The target is a LytR/AlgR family response regulator transcription factor from Bacteroidales, or possibly one domain of it.

Target sequence: MEEKLSLVITLPESLAGLPIRFEVNSGCRNIALNLESSTPIKKKYLLIWNQTDYLKVDDEDILWIKADGSYSCIHFRDGNKMMVSINLANIMKDLPQKKFMRIHRSYIVNVRNVESIAGNCVRMNGQYIPIGREYRKDFFEHFSFIGVRKNPL

Its site combines a patch of strands and loops, offering small side chains and a tyrosine to pack against, with several positively charged arginines. The binder is a helical miniprotein of 70 residues.

Starting sequence: SPDPFLELVPNFETLEDVDRAIDTYRQVREAYEDGDLDAEDAARFVGQADRRLAALYRRREELIAELEAQ

A model of the two together, with the target as the first chain:
């Protein structure tokens, strides 16, 4: 006697890793699929402490963040700069993880604003910034490469 | 491990493209020298950039010879 019915649900890659709960409604033959998610925000504002108040900043306006002694210097797209008394490791914890990457002991970059890559350097705003050895694997795994036929990392 | 971007040898057919590549790798070389990397890592990548530049200058000479033979 046939004893089983299989339901196969294929989730799109954008929903991978979300918790899934199944609910069976009493007295009916329906199965409800509920997804719990922290929906990705297409645009995210930051509140950055400047010693007196929080400055609202669109994260797309940040080019890179450079360590400068005991401070970090946030470089904006419009050419302005902001000094904050927070080291790069702590800033990195609070940034959108898929948008910003630490590539050097002294640099966090906004990946969206990387113009090109040559010789293990990123080019941003006409400047070349070297990618530190310990950051190279994670940085290059963030990208798909077209035309590279040699020795993948 | 080797730097795959420094080991790529682009196929350049014009002097303009070769000169643009030379300018790029001169700037990359400078970034390694000034980039606050450990000395052994910096020296290795400067050496790789210098080898790339040497190949680009040889390609440049080949293109000039080809143009002069026309």
């Amino acid at each position: 006697m046939e004893e089983k019915l299989s339901l196969v649900i294929t989730l799109p890659e954008s929903l991978a890793g979300l918790p899934i709960r199944f609910e069976v409604n009493s007295g009916c033959r329906n199965i409800a699929l509920n997804l719990e998610s922290s929906t990705p925000i297409k645009k995210k504002y930051l509140l950055i402490w400047n010693q007196t108040d929080y400055l609202k900043v669109d994260d797309e306006d940040i080019l890179w963040i450079k360590a400068d002694g005991s401070y970090s210097c946030i470089h904006f797209r419009d050419g302005n700069k902001m000094m904050v008394s927070i080291n790069l490791a702590n800033i990195m914890k609070d940034l959108p993880q898929k948008k910003f990457m630490r590539i050097h002991r002294s640099y966090i970059v906004n990946v969206r604003n990387v113009e090109s890559i040559a010789g293990n350097c990123v080019r941003m705003n006409g400047q070349y910034i070297p990618i530190g050895r310990e950051y190279r694997k994670d940085f290059f795994e963030h990208f798909s490469f077209i035309g590279v036929r040699k020795n993948p990392l | 491990s080797p730097d795959p971007f420094l080991e790529l040898v682009p196929n350049f057919e014009t002097l303009e493209d070769v000169d643009r590549a030379i300018d790029t790798y001169r700037q990359v070389r400078e970034a390694y020298e000034d980039g606050d990397l450990d000395a052994e890592d910096a020296a290795r990548f400067v050496g790789q950039a210098d080898r790339r530049l040497a190949a680009l200058y040889r390609r440049r000479e080949e293109l000039i010879a080809e143009l002069e033979a026309q």

At the outset, the binder's second helix lies against target Ala118, Cys121, Tyr128 and Pro130. The following loop meets target His104 and Arg105, and the third helix reaches target Arg136. Every verdict on binding, like every structure, comes from computation and not from measurement. Each mutant is compared with the parent sequence, the best design up to that point.

The first mutant, Pro10→Leu + Glu62→Gln, alters residues in the first and third helices, neither in steady contact with the target. The model suggests that affinity rises, and both swaps are kept. The new residues also stay off the interface, but binder Tyr32 gains a hydrogen bond to the backbone of target Asn120, and binder Asp38 a salt bridge to target Arg133. Any effect is presumably indirect.

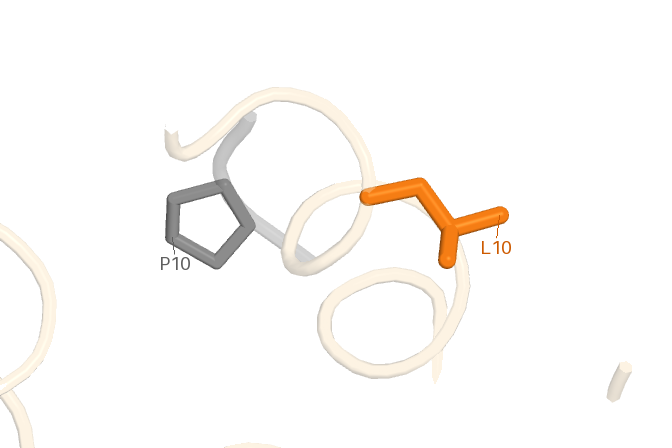
Pro10→Leu, with the old binder laid onto the new pose, the old side chain gray and the new one orange; target residues, blue in close-ups, are too distant to appear. These views use one predicted model apiece and draw its polar contacts as dashes; the description keeps to bonds found in a majority of the models.

Val28→Ile + Asp36→Gln + Leu37→Tyr replaces a valine nestled among target Ala118, Gly119, Cys121 and Tyr128, an aspartate paired with target Arg105, and a leucine against target His104 and Pro130. If tested, it should fall far behind the parent sequence. No reliable pose emerges; lost charge and crowding are both plausible causes.

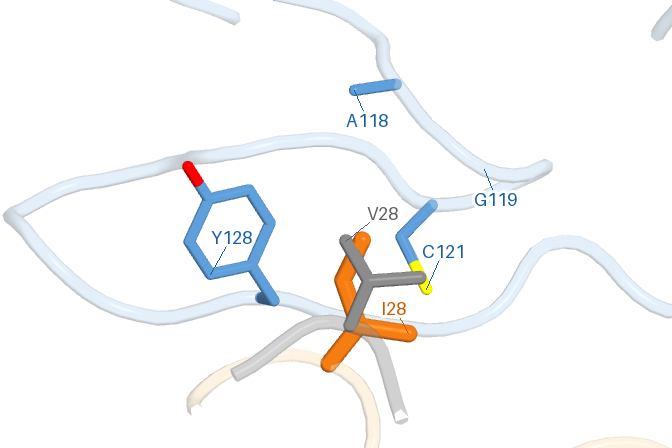
Val28→Ile beside target Ala118, Gly119, Cys121 and Tyr128.

Asp34→His changes a second-helix residue with no lasting target contact. Predicted binding is about the same, and the swap is not kept. Histidine finds no partner either, which probably explains the indifference.

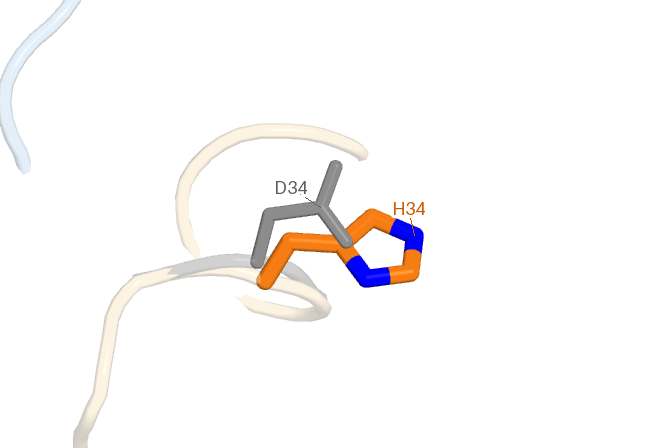
Asp34→His, with no target residue near enough to draw.

Asp36→Ser + Arg52→Ser removes the loop's salt bridge to target Arg105 and a third-helix contact with target Asn151. Placed in the parent sequence, the pair is predicted to impair binding severely. The binder cannot be placed with confidence. Serine lacks the charge that suits arginine, although either swap could be responsible.

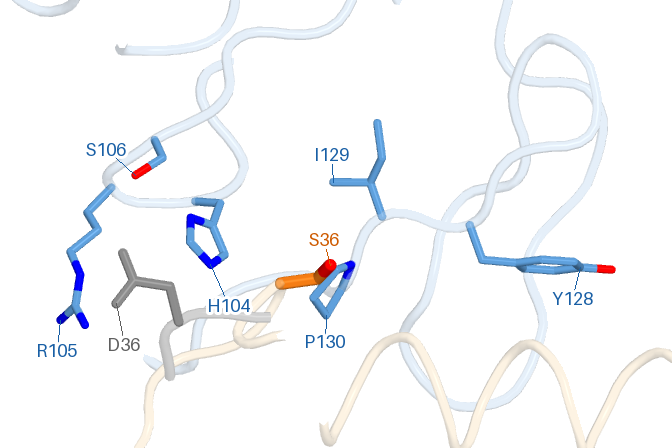
Asp36→Ser laid onto the earlier pose, near target His104, Arg105 and Ser106.

In Tyr32→Arg + Gln48→Trp + Arg52→Gln, the outgoing tyrosine touches target Asn120, Cys121 and Pro130, the glutamine nothing steadily, and the arginine target Asn151. The prediction is a large regression, with no dependable pose. An arginine at 32 may be unwelcome at so positive a site, but its effect is not isolated.

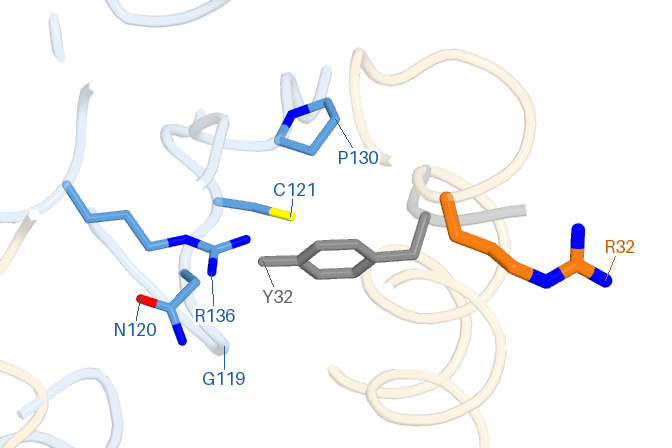
Tyr32→Arg laid onto the earlier pose, near target Asn120, Cys121, Pro130 and Arg136.

Tyr32→Asn alone removes that same ring, with its hydrogen bond to the backbone of target Asn120. This binder is expected to be much tighter and becomes the parent sequence. Asparagine makes its own hydrogen bond to Asn120, while binder Phe45 gains contact with target Leu153. The smaller polar group may let the third helix settle more favorably.

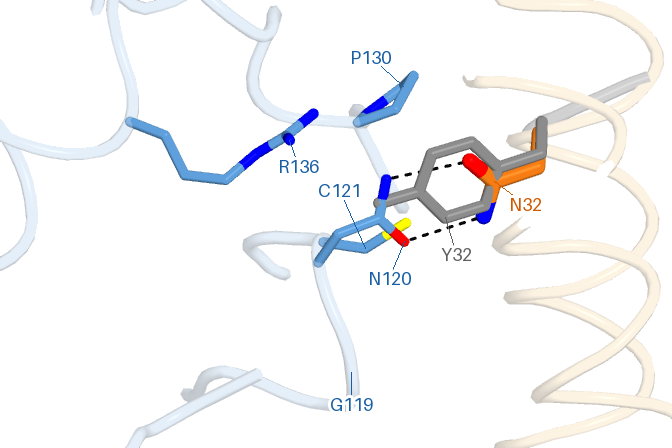
Tyr32→Asn beside target Gly119, Asn120, Cys121 and Pro130.

Ile22→Val + Gln27→Leu + Asp41→Ala alters an isoleucine off the interface, a glutamine against target Tyr128, and an aspartate bridging target Arg133 and Arg136. The model suggests far lower affinity. The binder adopts another pose, with Leu27 against target His104 and Pro130, and neither Val22 nor Ala41 engaged. Losing the salt bridges may help dislodge it.

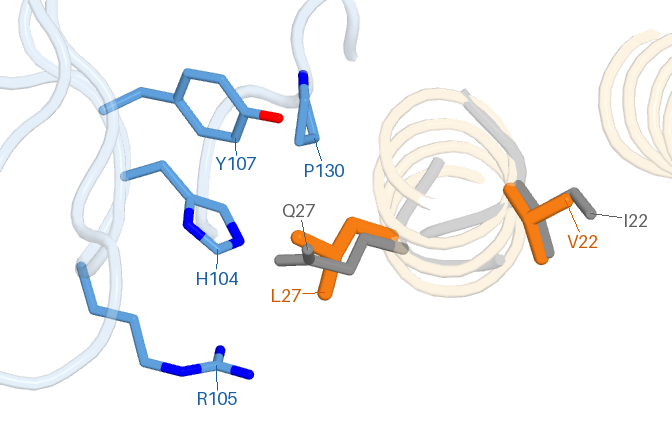
Gln27→Leu and Ile22→Val, with the old binder laid onto the new pose and target His104, Arg105, Tyr107 and Pro130 drawn.

Tyr25→Trp + Phe45→Leu exchanges a second-helix ring touching target Ala118 and a third-helix ring touching target Asn120, Arg136 and Leu153. If tested, it should trail the parent sequence by a wide margin. Trp25 rests on target Gly119, while Leu45 only grazes Asn120 and Arg136, so lost packing may contribute in this background.

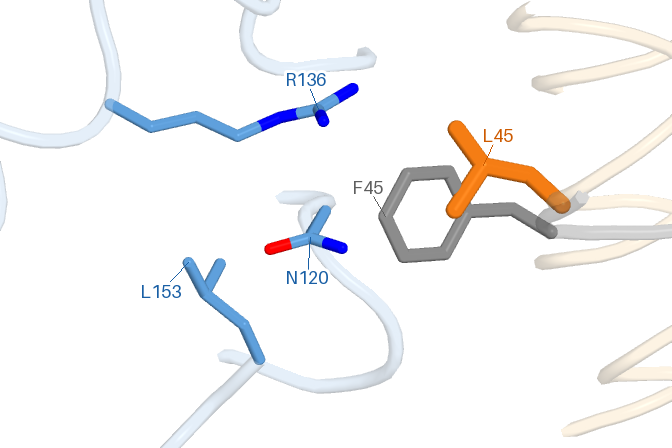
Phe45→Leu beside target Asn120, Arg136 and Leu153.

Ala31→Met + Asn32→Ile + Asp41→Gln replaces the alanine against target Tyr128, the asparagine bonded to target Asn120, and the aspartate paired with target Arg133 and Arg136. Computed binding is much weaker, and no convincing pose remains. Added bulk, a lost hydrogen bond and lost charge could each contribute.

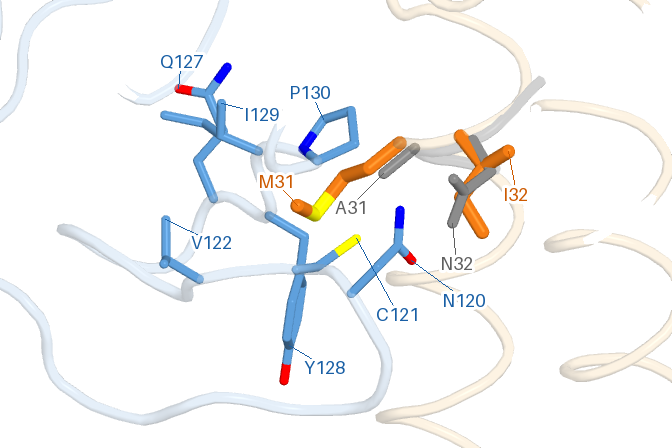
Ala31→Met and Asn32→Ile laid onto the earlier pose, near target Asn120, Cys121, Tyr128 and Pro130.

Leu8→Gln + Val28→Ile + Asp38→Ala changes a leucine on target Val148, the valine on target Ala118, Cys121 and Tyr128, and an aspartate paired with target Arg133. Introduced into the parent sequence, these swaps impair predicted binding. The pose shifts: Gln8 and Ala38 have no steady partners, and Ile28 retains only Cys121 and Tyr128. Both lost packing and the missing salt bridge may matter.

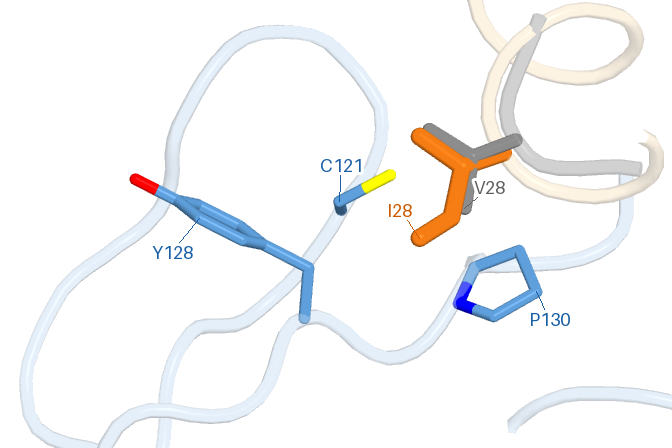
Val28→Ile, with the old binder laid onto the new pose, beside target Cys121, Tyr128 and Pro130.

Ala31→Met + Asp36→Met + Glu40→His alters residues that respectively rest on target Tyr128, pair with target Arg105 and brush target Arg133. The modelled result is a steep regression, without a trustworthy pose. Removing acids near arginines is a likely cost, as is crowding the tyrosine.

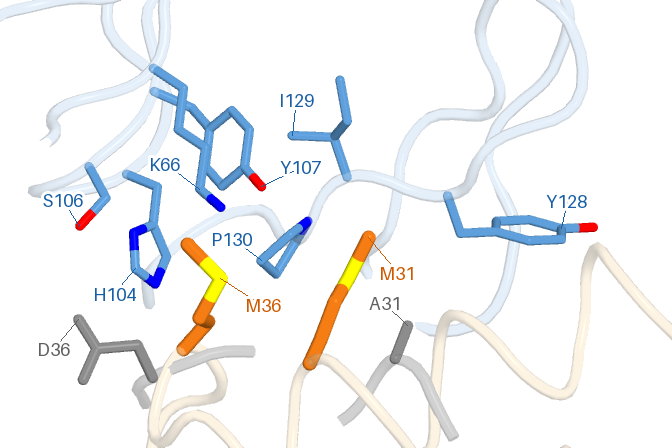
Asp36→Met and Ala31→Met near target His104, Ser106, Tyr128 and Pro130.

Gln27→Asn + Phe45→Tyr + Arg52→Lys changes the glutamine on target Tyr128, the ring on target Asn120, Arg136 and Leu153, and an arginine near the like charge of target Arg149. The binder is expected to be far looser. No pose is secure, so contacts cannot explain why such conservative swaps cost so much.

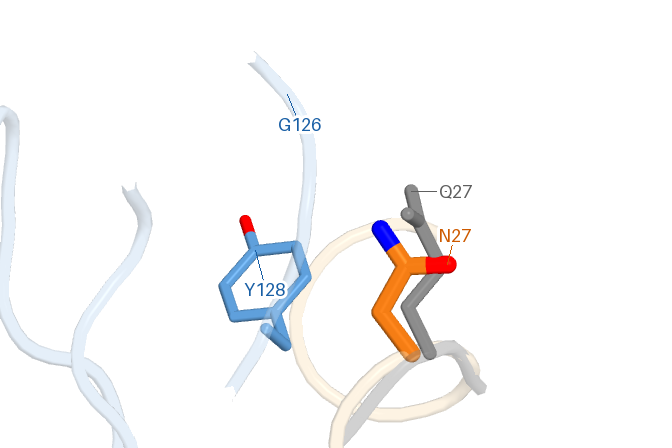
Gln27→Asn laid onto the earlier pose, beside target Gly126 and Tyr128.

Tyr25→Trp + Asn32→Tyr + Phe45→Leu revisits the rings on target Ala118 and on target Asn120, Arg136 and Leu153, and also replaces the asparagine bonded to Asn120. The model suggests higher affinity, and all three swaps enter the parent sequence. Trp25 covers target Ala118 and Gly119, while Tyr32 bonds to the Asn120 backbone and lies against Asn120 and target Cys121. Leu45 makes only glancing contact. Elsewhere, binder Thr24 eases off target Tyr128, Val28 leaves Ala118, and Asp41 loses its salt bridge to target Arg133.

Only position 32 separates this mutant from the poorly rated Tyr25→Trp + Phe45→Leu, so the preferred residue there depends on its company. Perhaps tyrosine fits better once the ring at 45 is gone.

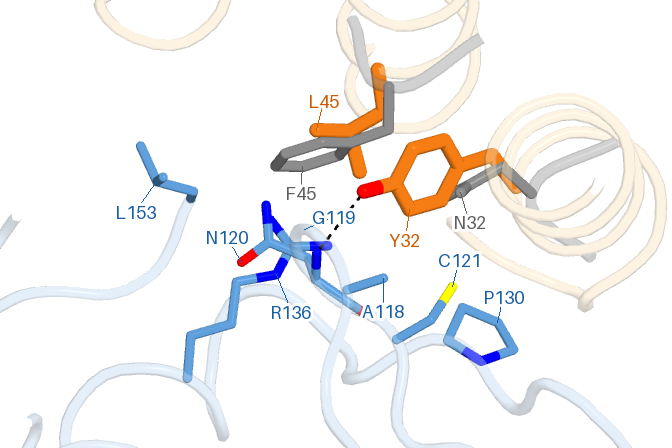
Asn32→Tyr and Phe45→Leu near target Asn120, Cys121, Arg136 and Leu153.

Thr24→Ile + Arg52→Leu replaces a threonine skimming target Ala118 and Tyr128 and an arginine skimming target Leu153. If tested, it should come out behind the parent sequence. Ile24 touches just as lightly and Leu52 has no steady partner, changes too small to explain the result.

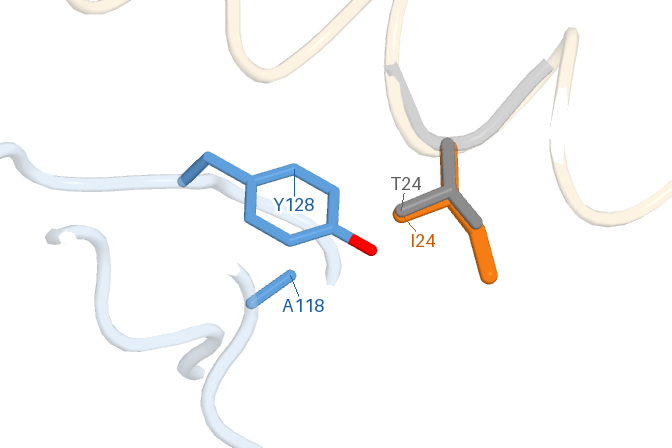
Thr24→Ile beside target Ala118 and Tyr128.

Pro4→Gly + Tyr32→Phe removes a first-helix proline lying on target Arg149 and Leu153, and the hydroxyl of the tyrosine bonded to target Asn120. Predicted binding is far weaker, with no well-defined pose. Phenylalanine's side chain cannot form that hydrogen bond, and glycine trades packing for flexibility; either could be decisive.

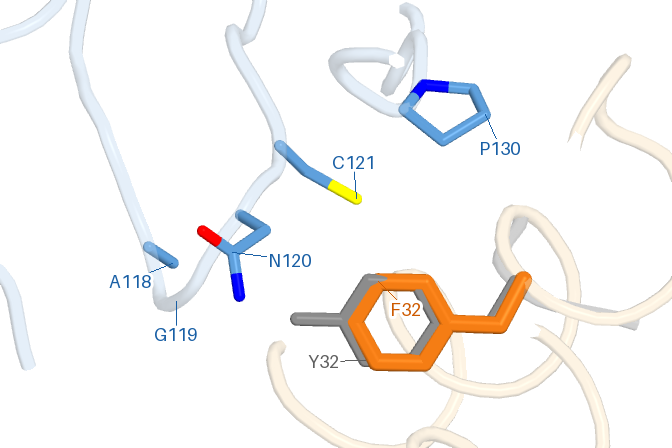
Tyr32→Phe laid onto the earlier pose, near target Gly119, Asn120 and Cys121.

Asp36→Ala alone removes the carboxylate paired with target Arg105. Swapped into the parent sequence, it impairs computed binding. Alanine scarcely reaches target His104 and Arg105, which suggests that the salt bridge itself is valuable.

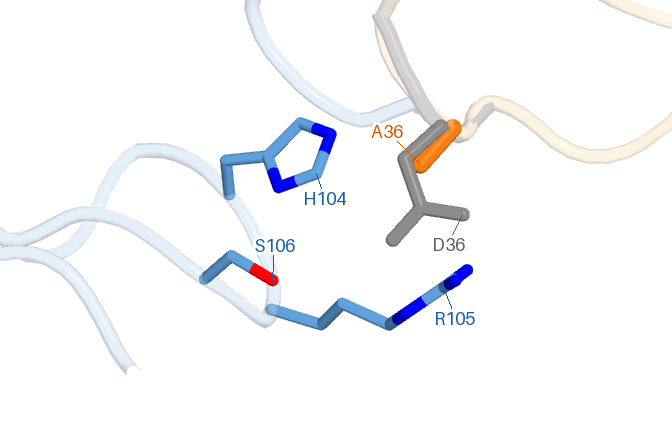
Asp36→Ala beside target His104, Arg105 and Ser106.

Ala31→Leu enlarges the small side chain facing target Tyr128. The prediction is a major step back from the parent sequence, and no credible pose is found. Leucine is probably too big for the space between helix and target.

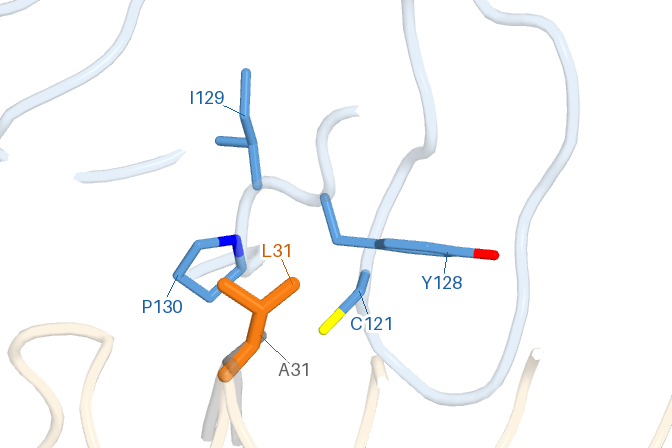
Ala31→Leu beside target Cys121, Tyr128, Ile129 and Pro130.

Ala31→Val puts a shorter branched group at the same contact with target Tyr128. This binder is expected to be looser than the parent sequence. Valine keeps Tyr128 and adds target Cys121 and Pro130, but the extra contacts may reflect crowding more than fit.

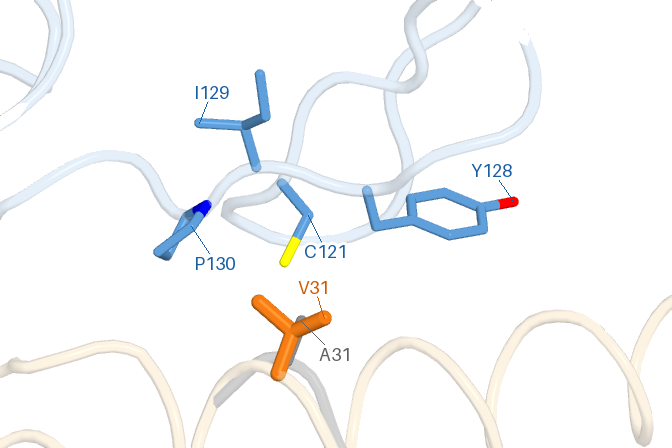
Ala31→Val beside target Cys121, Tyr128, Ile129 and Pro130.

The best design overall carries Pro10→Leu + Tyr25→Trp + Phe45→Leu + Glu62→Gln, with position 32 back at its original tyrosine. Its interface is modelled with confidence, and its predicted binding is far better than at the start.

Final sequence: SPDPFLELVLNFETLEDVDRAIDTWRQVREAYEDGDLDAEDAARLVGQADRRLAALYRRREQLIAELEAQ

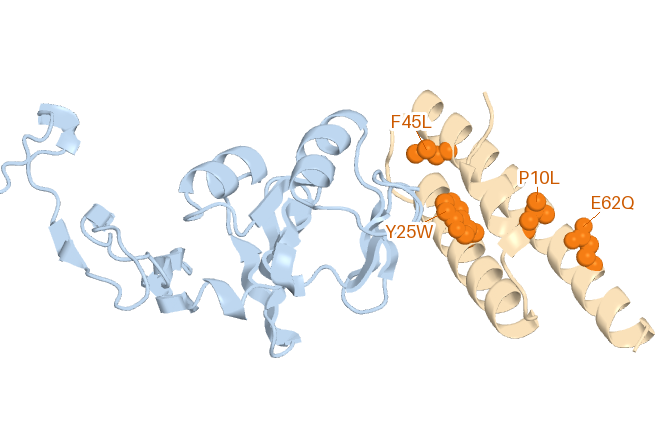
The final complex, with the target pale blue, the binder pale orange, and side chains that differ from the start as orange spheres.

The predictions favor a binder whose second helix fits closely against the target. Binder Trp25 covers target Ala118 and Gly119, while binder Gln27, Val28 and Ala31 meet target Tyr128, and position 31 does best when small. Position 32 favors a side chain that can hydrogen-bond to target Asn120: asparagine alongside Tyr25 and Phe45, or, better still, tyrosine alongside Trp25 and Leu45. These three positions are best chosen together.

Around this core, the predictions favor acids at binder positions 36, 38 and 41, facing target Arg105, Arg133 and Arg136, though only Asp36 is examined alone. Binder Pro4 and Leu8 add nonpolar packing on the target's C-terminal loop. The changes to avoid are bulk at 31, loss of the acid at 36 and, on the less direct evidence of combined swaps, neutral residues at 38 or 41 and a purely nonpolar side chain at 32.